# Design review: a nanobody against an archaeal RelE/ParE family toxin

The target was an archaeal RelE/ParE family toxin from a type II toxin-antitoxin system.

Target sequence, possibly a single domain: MRYKVFLDRKALKNLEDIESDISDSIMNRIIKLKDGFLPDLDIKKLKGYSNHYRLRIGKYRVLFQLQKDHVIIIYAILPRKKAYK

Starting nanobody (VHH), numbered sequentially along the chain: EVQLVESGGGLVQPGGSLTLSCAASGFTFSTDNMAWYRQAPGKKRELVAGITYDGSTKYMDSVKGRFTISRDNAKNSVYLQMNSLRAEDTAVYYCATEPPLLGGGFRPRFAYLWGQGTLVTVSS

Predicted complex (target, then binder):
């Protein structure tokens, strides 16, 4: 199953603000979504949403929406801010 | 395995024409934007032409009316027809695959796959 993976403007801005080696690594993981929800991708469905997910990559979360017709919209790429737990 | 392969470069006189081809193997690019970039020695890489997954095109100003980008998703190929070539078009031309952006646009820093390049030399 192949997905169309889009980046919205917020996700693009998020990537531009990330150091280039890290943003390249994140992009490489995002592109794997084109092949589906593969077992080596750390994906969880977000509670409170019908079609929102997050892909965890180290300290970063890639937030995406799964839409009809095999469309994925990456709408944010954010570090998980944690109270240094 | 997964790659983009450019072809069609060469030496051509000013005013001449070339057709560049870029073929994808090991993957299907029908859901991606495709772009041609070029880089002359000692210069920054610049977008020449792009074509979105759904067929919309963009050209840098200096090539508008002279260059035409097209794609054939059934053949996993993208093409650049270059007419009325000038000495300033001399460069290595690279094909790149990029994820589509909502709102459009092309960004080389977000290309995830690049060809190795094909040299175009425009000289008398």
């Amino acid at each position: 199953m192949r997905y169309k993976v889009f980046l919205d403007r917020k996700a693009l801005k998020n990537l531009e603000d990330i150091e280039s080696d890290i943003s390249d690594s994140i992009m490489n993981r995002i592109i794997k979504l084109k092949d589906g929800f593969l077992p080596d991708l750390d994906i969880k469905k977000l509670k409170g949403y019908s079609n929102h997910y997050r892909l965890r990559i180290g300290k970063y979360r890639v937030l995406f929406q799964l839409q009809k017709d095999h469309v994925i919209i990456i709408y944010a790429i954010l570090p998980r801010k944690k109270a240094y737990k | 395995e997964v790659q983009l392969v450019e072809s069609g470069g060469g030496l051509v006189q000013p005013g001449g024409s070339l057709t560049l081809s870029c073929a994808a193997s090991g993957f299907t690019f029908s859901t991606d934007n495709m772009a041609w970039y070029r880089q002359a020695p000692g210069k920054k890489r610049e977008l020449v032409a792009g074509i979105t997954y759904d067929g919309s095109t963009k050209y840098m100003d200096s090539v508008k009316g002279r260059f035409t980008i097209s794609r054939d998703n059934a053949k996993n190929s993208v093409y650049l027809q270059m007419n009325s070539l000038r000495a300033e078009d001399t460069a290595v031309y690279y094909c790149a695959t990029e994820p589509p952006l909502l709102g459009g646009g092309f960004r080389p820093r977000f290309a995830y796959l690049w060809g190795q390049g094909t040299l175009v030399t425009v000289s008398s």

All structures and binding effects described here were computed, and none were measured.

## Step 1: Y112I

The change Y112I, in the binder's CDR3, was predicted to impair binding relative to the starting design. Y112 had rested against I31 on a target helix, whereas the isoleucine variant could not be placed reliably. A shorter, branched side chain may have lacked the reach of the aromatic ring. The starting design remained the running best.

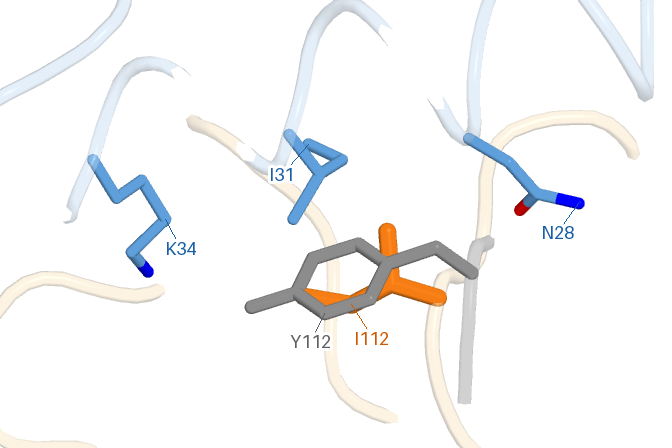
Y112I is shown near target N28, I31 and K34, with the old side chain gray, the new one orange and target residues blue. Each close-up shows one of several predicted models, with close polar atoms joined by dashes; the discussion ignores those that don't recur across predictions.

## Step 2: L102V, G103L and R109E

Together, the CDR3 changes L102V, G103L and R109E had a strongly negative predicted effect and were dropped. Binder L102 had contacted target F6, D8 and I73 and formed a backbone hydrogen bond with L7. Binder R109 had lain against target E16, while G103 had no stable partner.

The variant's position on the target was uncertain. Charge repulsion from target E16, lost glycine flexibility and a shorter side chain at 102 were all plausible costs that could not be separated.

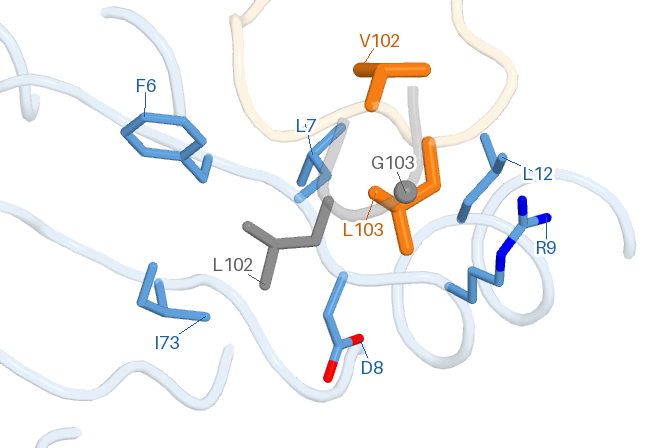
L102V and G103L are overlaid on the earlier design's pose, near target F6, L7, D8, R9, L12 and I73.

## Step 3: R107A

R107A, in CDR3, was predicted to boost binding greatly. The arginine had formed a salt bridge with target E16 but also sat near the positive charge of target R9. Alanine instead settled against target L12.

Relief of that repulsion, together with a compact nonpolar contact, probably outweighed the salt bridge. The gain came even though binder T31 lost its hydrogen bond to target K34 and binder L102 lost touch with target F6. This variant became the running best.

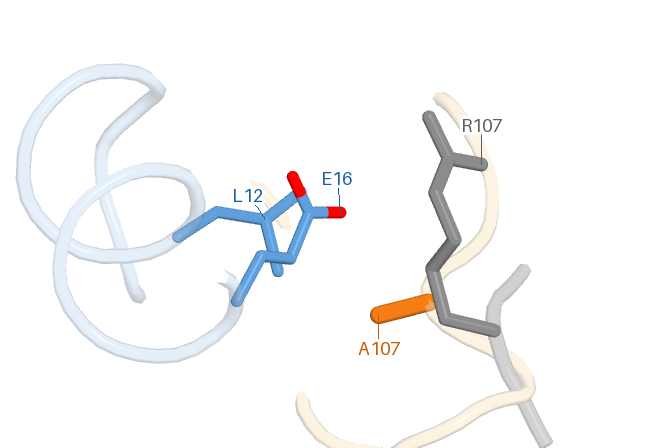
R107A is shown with target L12 and E16.

## Step 4: G26N, Y53P and G104P

With G26N in CDR1, Y53P in CDR2 and G104P in CDR3, the nanobody was predicted to bind far more weakly than the running best. Binder Y53 had contacted target F6, and the G104 backbone had hydrogen-bonded to target R9. Neither proline kept its predecessor's contact, and position 26 stayed unengaged. Proline restricts the backbone and lacks an amide hydrogen, so either loop may have been distorted. The changes were discarded.

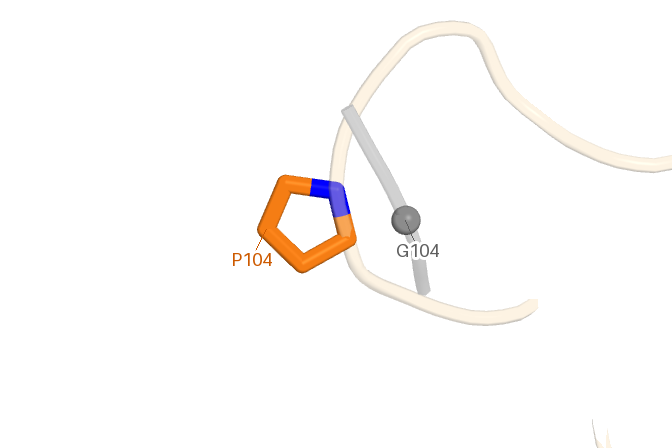
G104P is shown with no target residue near enough to draw.

## Step 5: L101F

L101F, in CDR3, was predicted to diminish binding sharply and was not kept. Both leucine and phenylalanine contacted target L7 and L12. The variant even restored the contacts of binder T31 with target K34 and binder L102 with target F6, and added a hydrogen bond from binder R109 to the backbone of target I18. The contacts therefore did not explain the loss, although the rigid ring may have fitted less comfortably than an aliphatic chain.

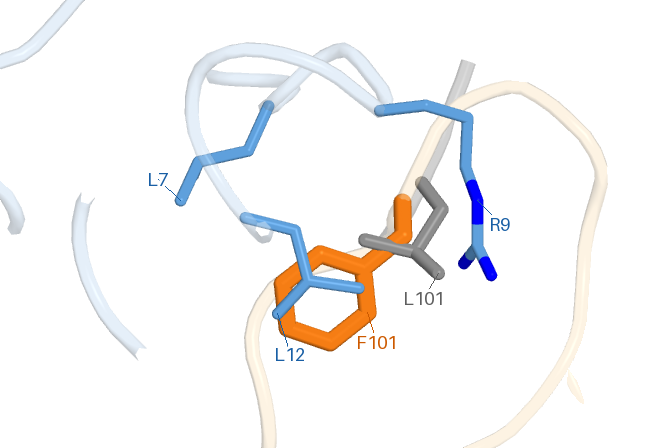
L101F is shown beside target L7, R9 and L12.

## Step 6: F27I and Y112G

The predicted effect of F27I in CDR1 with Y112G in CDR3 was strongly negative, so the running best stood. Glycine gave up the tyrosine's contact with target I31 and made a backbone hydrogen bond to target N28. Binder position 27, previously unengaged, reached target K34. Elsewhere, binder F110 gained target S23 and binder L102 lost target D8. Read alongside step 1, this suggested that the ring at 112 mattered, though F27I may have contributed.

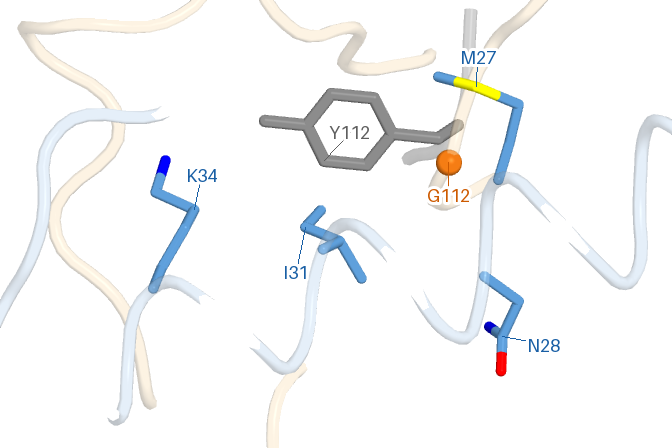
Y112G is shown with target M27, N28, I31 and K34.

## Step 7: G26W, Y53V and L102Y

G26W, Y53V and L102Y, one in each CDR, left predicted binding essentially unchanged and were not adopted. Tyrosine at 102 preserved the backbone bond to target L7 and the contacts with D8 and I73, and also reached F6. Valine at 53 lost that same target ring, W26 found no lasting partner, and binder T31 regained its hydrogen bond to target K34. Gains and losses may have cancelled.

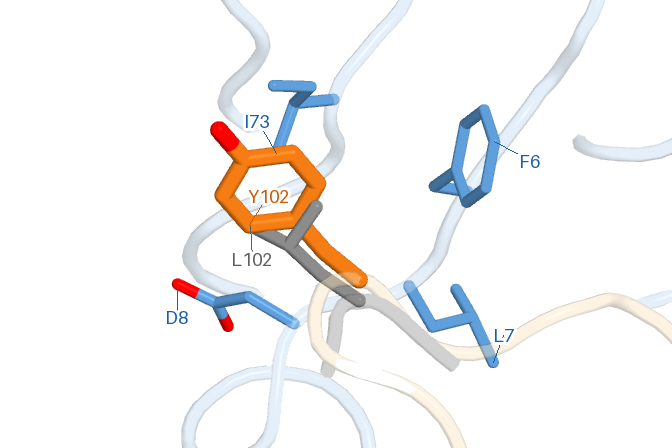
L102Y is shown among target F6, L7, D8 and I73.

## Step 8: F27S, T28D and A107N

Combining F27S and T28D in CDR1 with A107N in CDR3 was predicted to impair binding severely, and all were dropped. Asparagine only grazed target L12, where alanine had sat closely. Binder D28 came marginally within reach of target R2 and K34, and position 27 remained unengaged.

New hydrogen bonds joined binder R109 to the backbone of target L15 and I18, and binder Y112 to target K34, without rescuing the variant. A polar amide may have suited target L12 poorly, or losing F27 may have loosened CDR1.

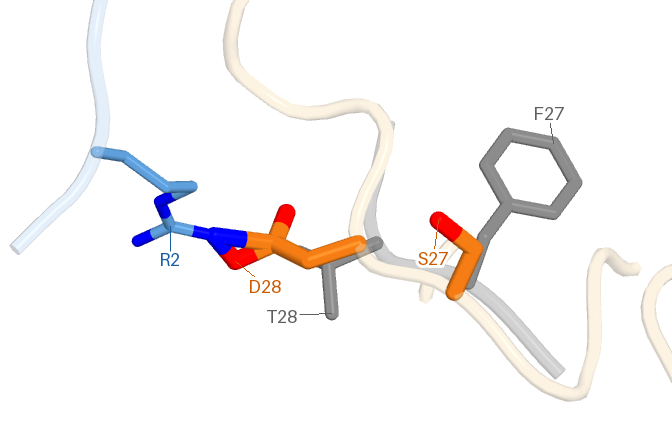
T28D and F27S are shown with target R2, with the old binder overlaid on the new pose.

## Step 9: F27M and R109Y

The variant carrying F27M in CDR1 and R109Y in CDR3 was predicted to bind more weakly and was set aside. Tyrosine lost the arginine's contact with target E16. Binder position 27 made no consistent contact in either form, although neighbouring T28 gained one with target M1. Removing a positive side chain beside a glutamate was a plausible cause, but it was not tested alone.

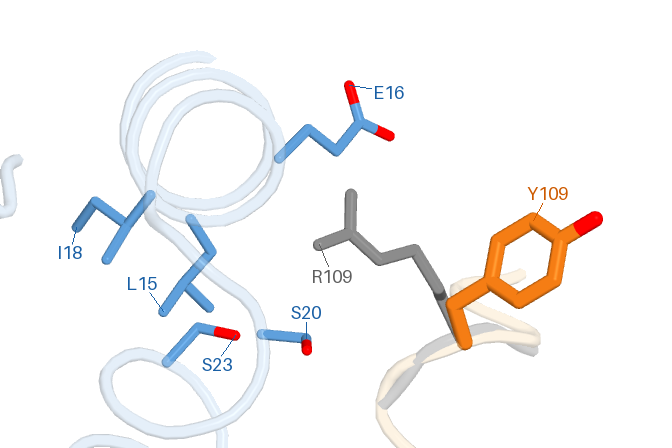
R109Y is shown with target L15, E16, I18, S20 and S23.

## Step 10: D32W

D32W, in CDR1, had a large negative predicted effect and was rejected. The aspartate's salt bridge with target K34 gave way to tryptophan contacts with target M27 and I31. The binder shifted, bringing its Y112 against target D24 and M27. The added hydrophobic contact apparently could not replace a charge pair that may have helped orient the nanobody.

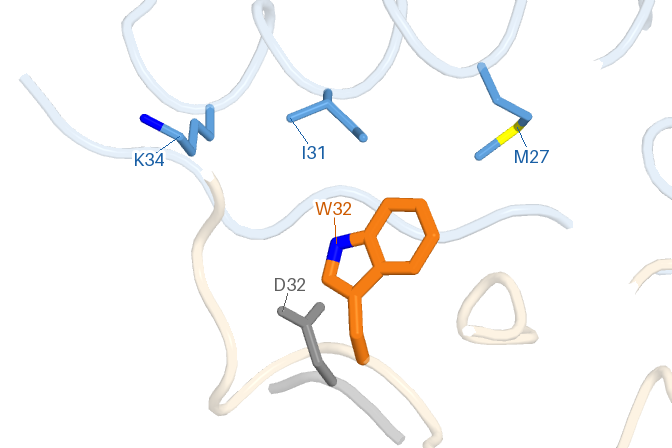
D32W is shown beside target M27, I31 and K34.

## Step 11: T31S, L101F and F110L

T31S in CDR1, with L101F and F110L in CDR3, was predicted to diminish binding greatly, leaving the running best in place. Binder F110 had spanned target L12, L15, E16 and M27, whereas leucine reached only L12. Position 31 still met target K4, and position 101 still met L7 and L12. Reduced coverage of the helices probably hurt, but L101F had already caused a large predicted loss alone.

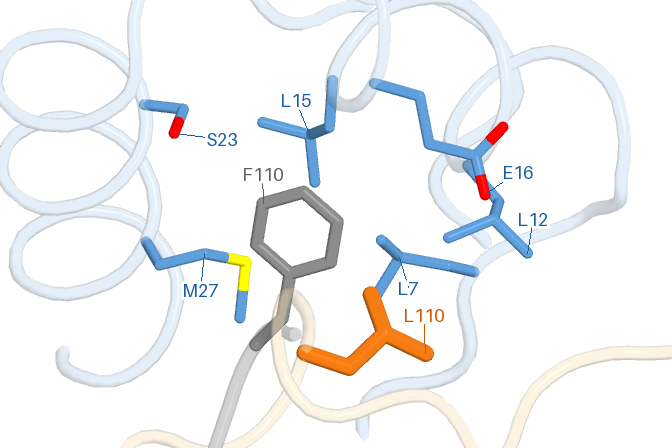
F110L is shown with target L7, L12, L15, E16, S23 and M27.

## Step 12: F29I, L101I and L102N

F29I in CDR1, with L101I and L102N in CDR3, was predicted to improve binding. Isoleucine at 101 retained target L7 and L12 and added R9. Asparagine at 102 gave up target I73 but kept the backbone bond to L7 and the contact with D8, to which it now also hydrogen-bonded. Position 29 had no persistent contact before or after.

An amide plausibly suited the acidic D8 better than leucine had, though no single change could be credited. All three entered the running best.

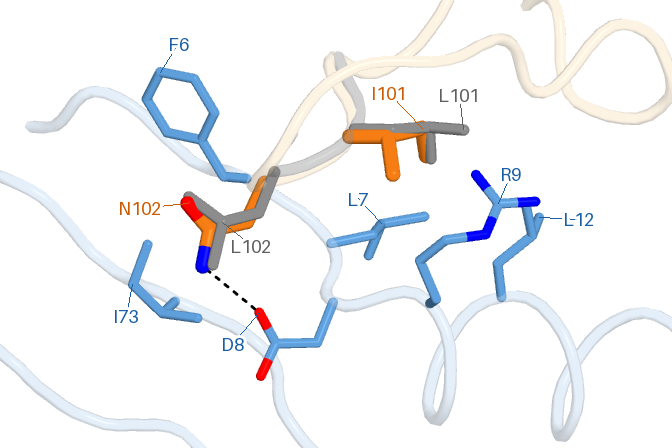
L102N and L101I are shown with target F6, L7, D8, R9, L12 and I73.

## Step 13: Y53F and P99N

Pairing Y53F in CDR2 with P99N in CDR3 was predicted to impair binding heavily, and neither was retained. Binder Y53 had contacted target F6, and P99 had nestled against target L7 and M27. No dependable arrangement emerged for the variant. Since Y53F preserved the ring, suspicion fell more on P99N, which replaced a rigid nonpolar residue with a flexible polar one.

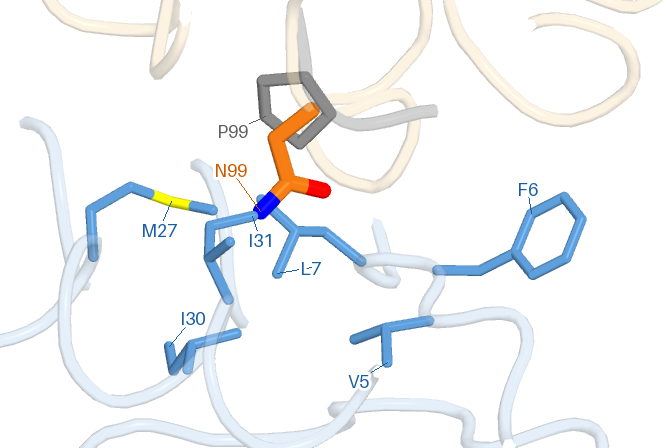
P99N is overlaid on the earlier design's pose, near target V5, F6, L7, M27, I30 and I31.

## Step 14: Y53H, R109W and F110P

With Y53H in CDR2 and R109W and F110P in CDR3, the design was predicted to bind much more weakly and was discarded. Histidine still met target F6. Position 109 stayed peripheral, brushing target L12 and S23 instead of S20 and S23. Proline at 110 kept target L12, L15 and M27 but exchanged E16 for L7.

Binder T31 gained a hydrogen bond to target K34, Y112 reached target M27, and F27 lost target M1. These contacts did not readily explain so large a loss, though proline may have strained the loop.

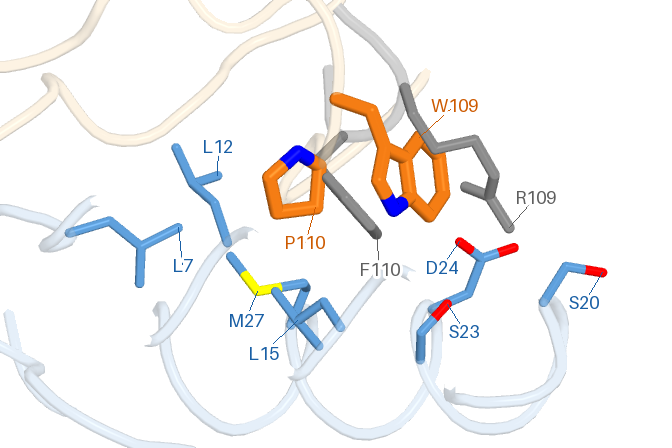
F110P and R109W are shown with target L7, L12, L15, S20, S23, D24 and M27.

## Step 15: E98L and P100L

The predicted effect of E98L and P100L, both in CDR3, was positive, and the pair joined the running best. Leucine at 100 kept the backbone bond to target L7 and extended the proline's contact with F6 along the strand to K4 and V5. Position 98 held no regular target contact in either form.

Binder T31 gained hydrogen bonds to target K34 and Y53 reached target K4, while F27 lost target M1 and I101 lost target L12. Fuller coverage of the strand was a likely benefit, although E98L may have helped indirectly.

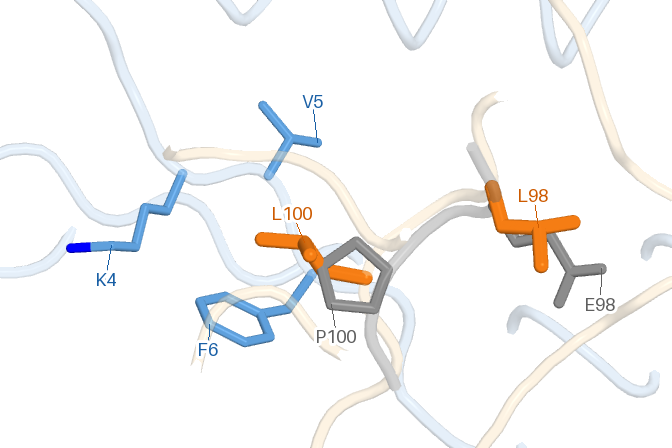
P100L and E98L are shown with target K4, V5 and F6.

## Step 16: L100T, N102V and G103A

L100T, N102V and G103A, all in CDR3, were predicted to diminish binding steeply and were not carried forward. Binder L100 and N102 had both bonded to the backbone of target L7, while G103 had only skimmed target R9. The variant could not be positioned with confidence. Threonine offered less nonpolar surface to the strand, and valine's side chain could not hydrogen-bond to target D8, so either might have contributed.

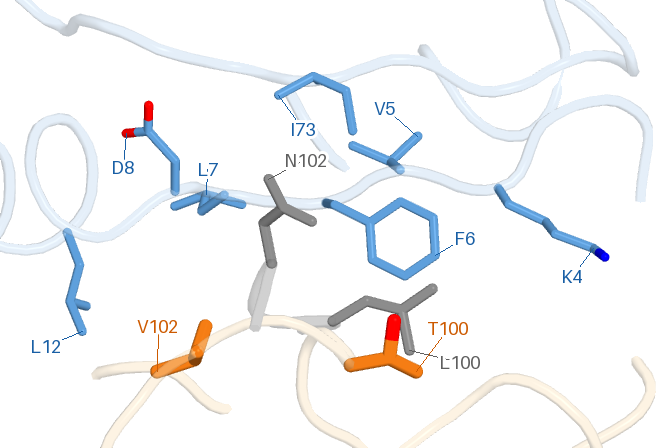
L100T and N102V are shown with target K4 through D8, L12 and I73.

## Step 17: L100D and N102L

The CDR3 changes L100D and N102L were predicted to impair binding greatly, and the running best was retained. Binder L100 had covered target K4, V5 and F6, and N102 had hydrogen-bonded to target D8. The variant yielded no trustworthy placement. Leucine at 102 had been tolerated earlier, which made a charged aspartate beside the nonpolar V5 and F6 the likelier problem.

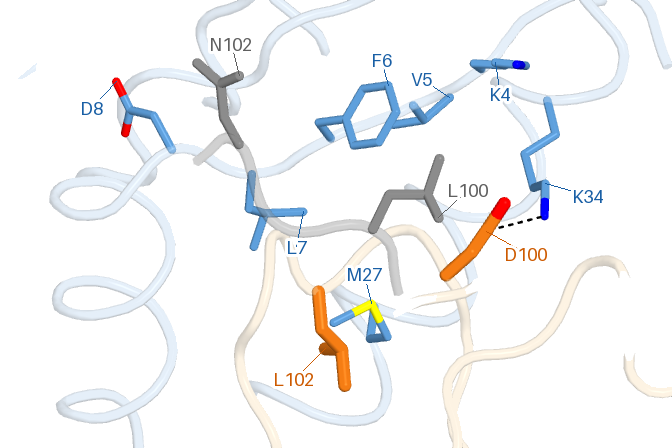
L100D and N102L are shown with target K4 through D8, M27 and K34.

## The overall best: F29I, E98L, P100L, L101I, L102N and R107A

The best design came from step 15 and included the changes from steps 3 and 12. It was predicted to bind far more tightly than the starting nanobody, with a confidently modelled interface.

Final sequence: EVQLVESGGGLVQPGGSLTLSCAASGFTISTDNMAWYRQAPGKKRELVAGITYDGSTKYMDSVKGRFTISRDNAKNSVYLQMNSLRAEDTAVYYCATLPLINGGGFAPRFAYLWGQGTLVTVSS

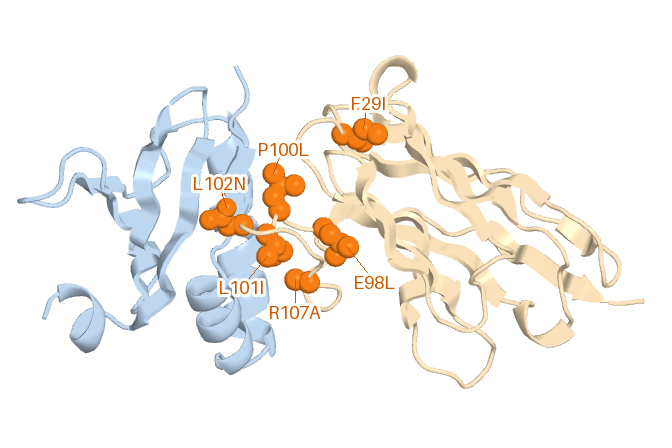
The whole final complex is shown with the target pale blue, the binder pale orange and side chains that differ from the start as orange spheres.

## What the predictions favored

CDR3 carried most of the modelled interface, with binder positions 100 and 102 hydrogen-bonding to the backbone of target L7. Around that pairing, the predictions favored proline at 99, leucine at 100 along the target strand and an aliphatic residue at 101. Asparagine at 102 complemented target D8, although leucine and tyrosine were also accommodated.

Against the target helices, the predictions favored a small nonpolar residue at binder 107, aromatic rings at 110 and 112, arginine at 109 near target E16, and aspartate at 32 opposite target K34. Binder T31 and Y53 added support around target K4, F6 and K34. Only the preferences at 32, 101, 107 and 112 rested on isolated changes.

The clearest things to avoid were arginine at 107 beside target R9, phenylalanine at 101, trading the D32 salt bridge for bulk, and removing the Y112 ring. Combined changes argued more tentatively against polar residues at 99 and 100 and against new prolines in the contacting loops.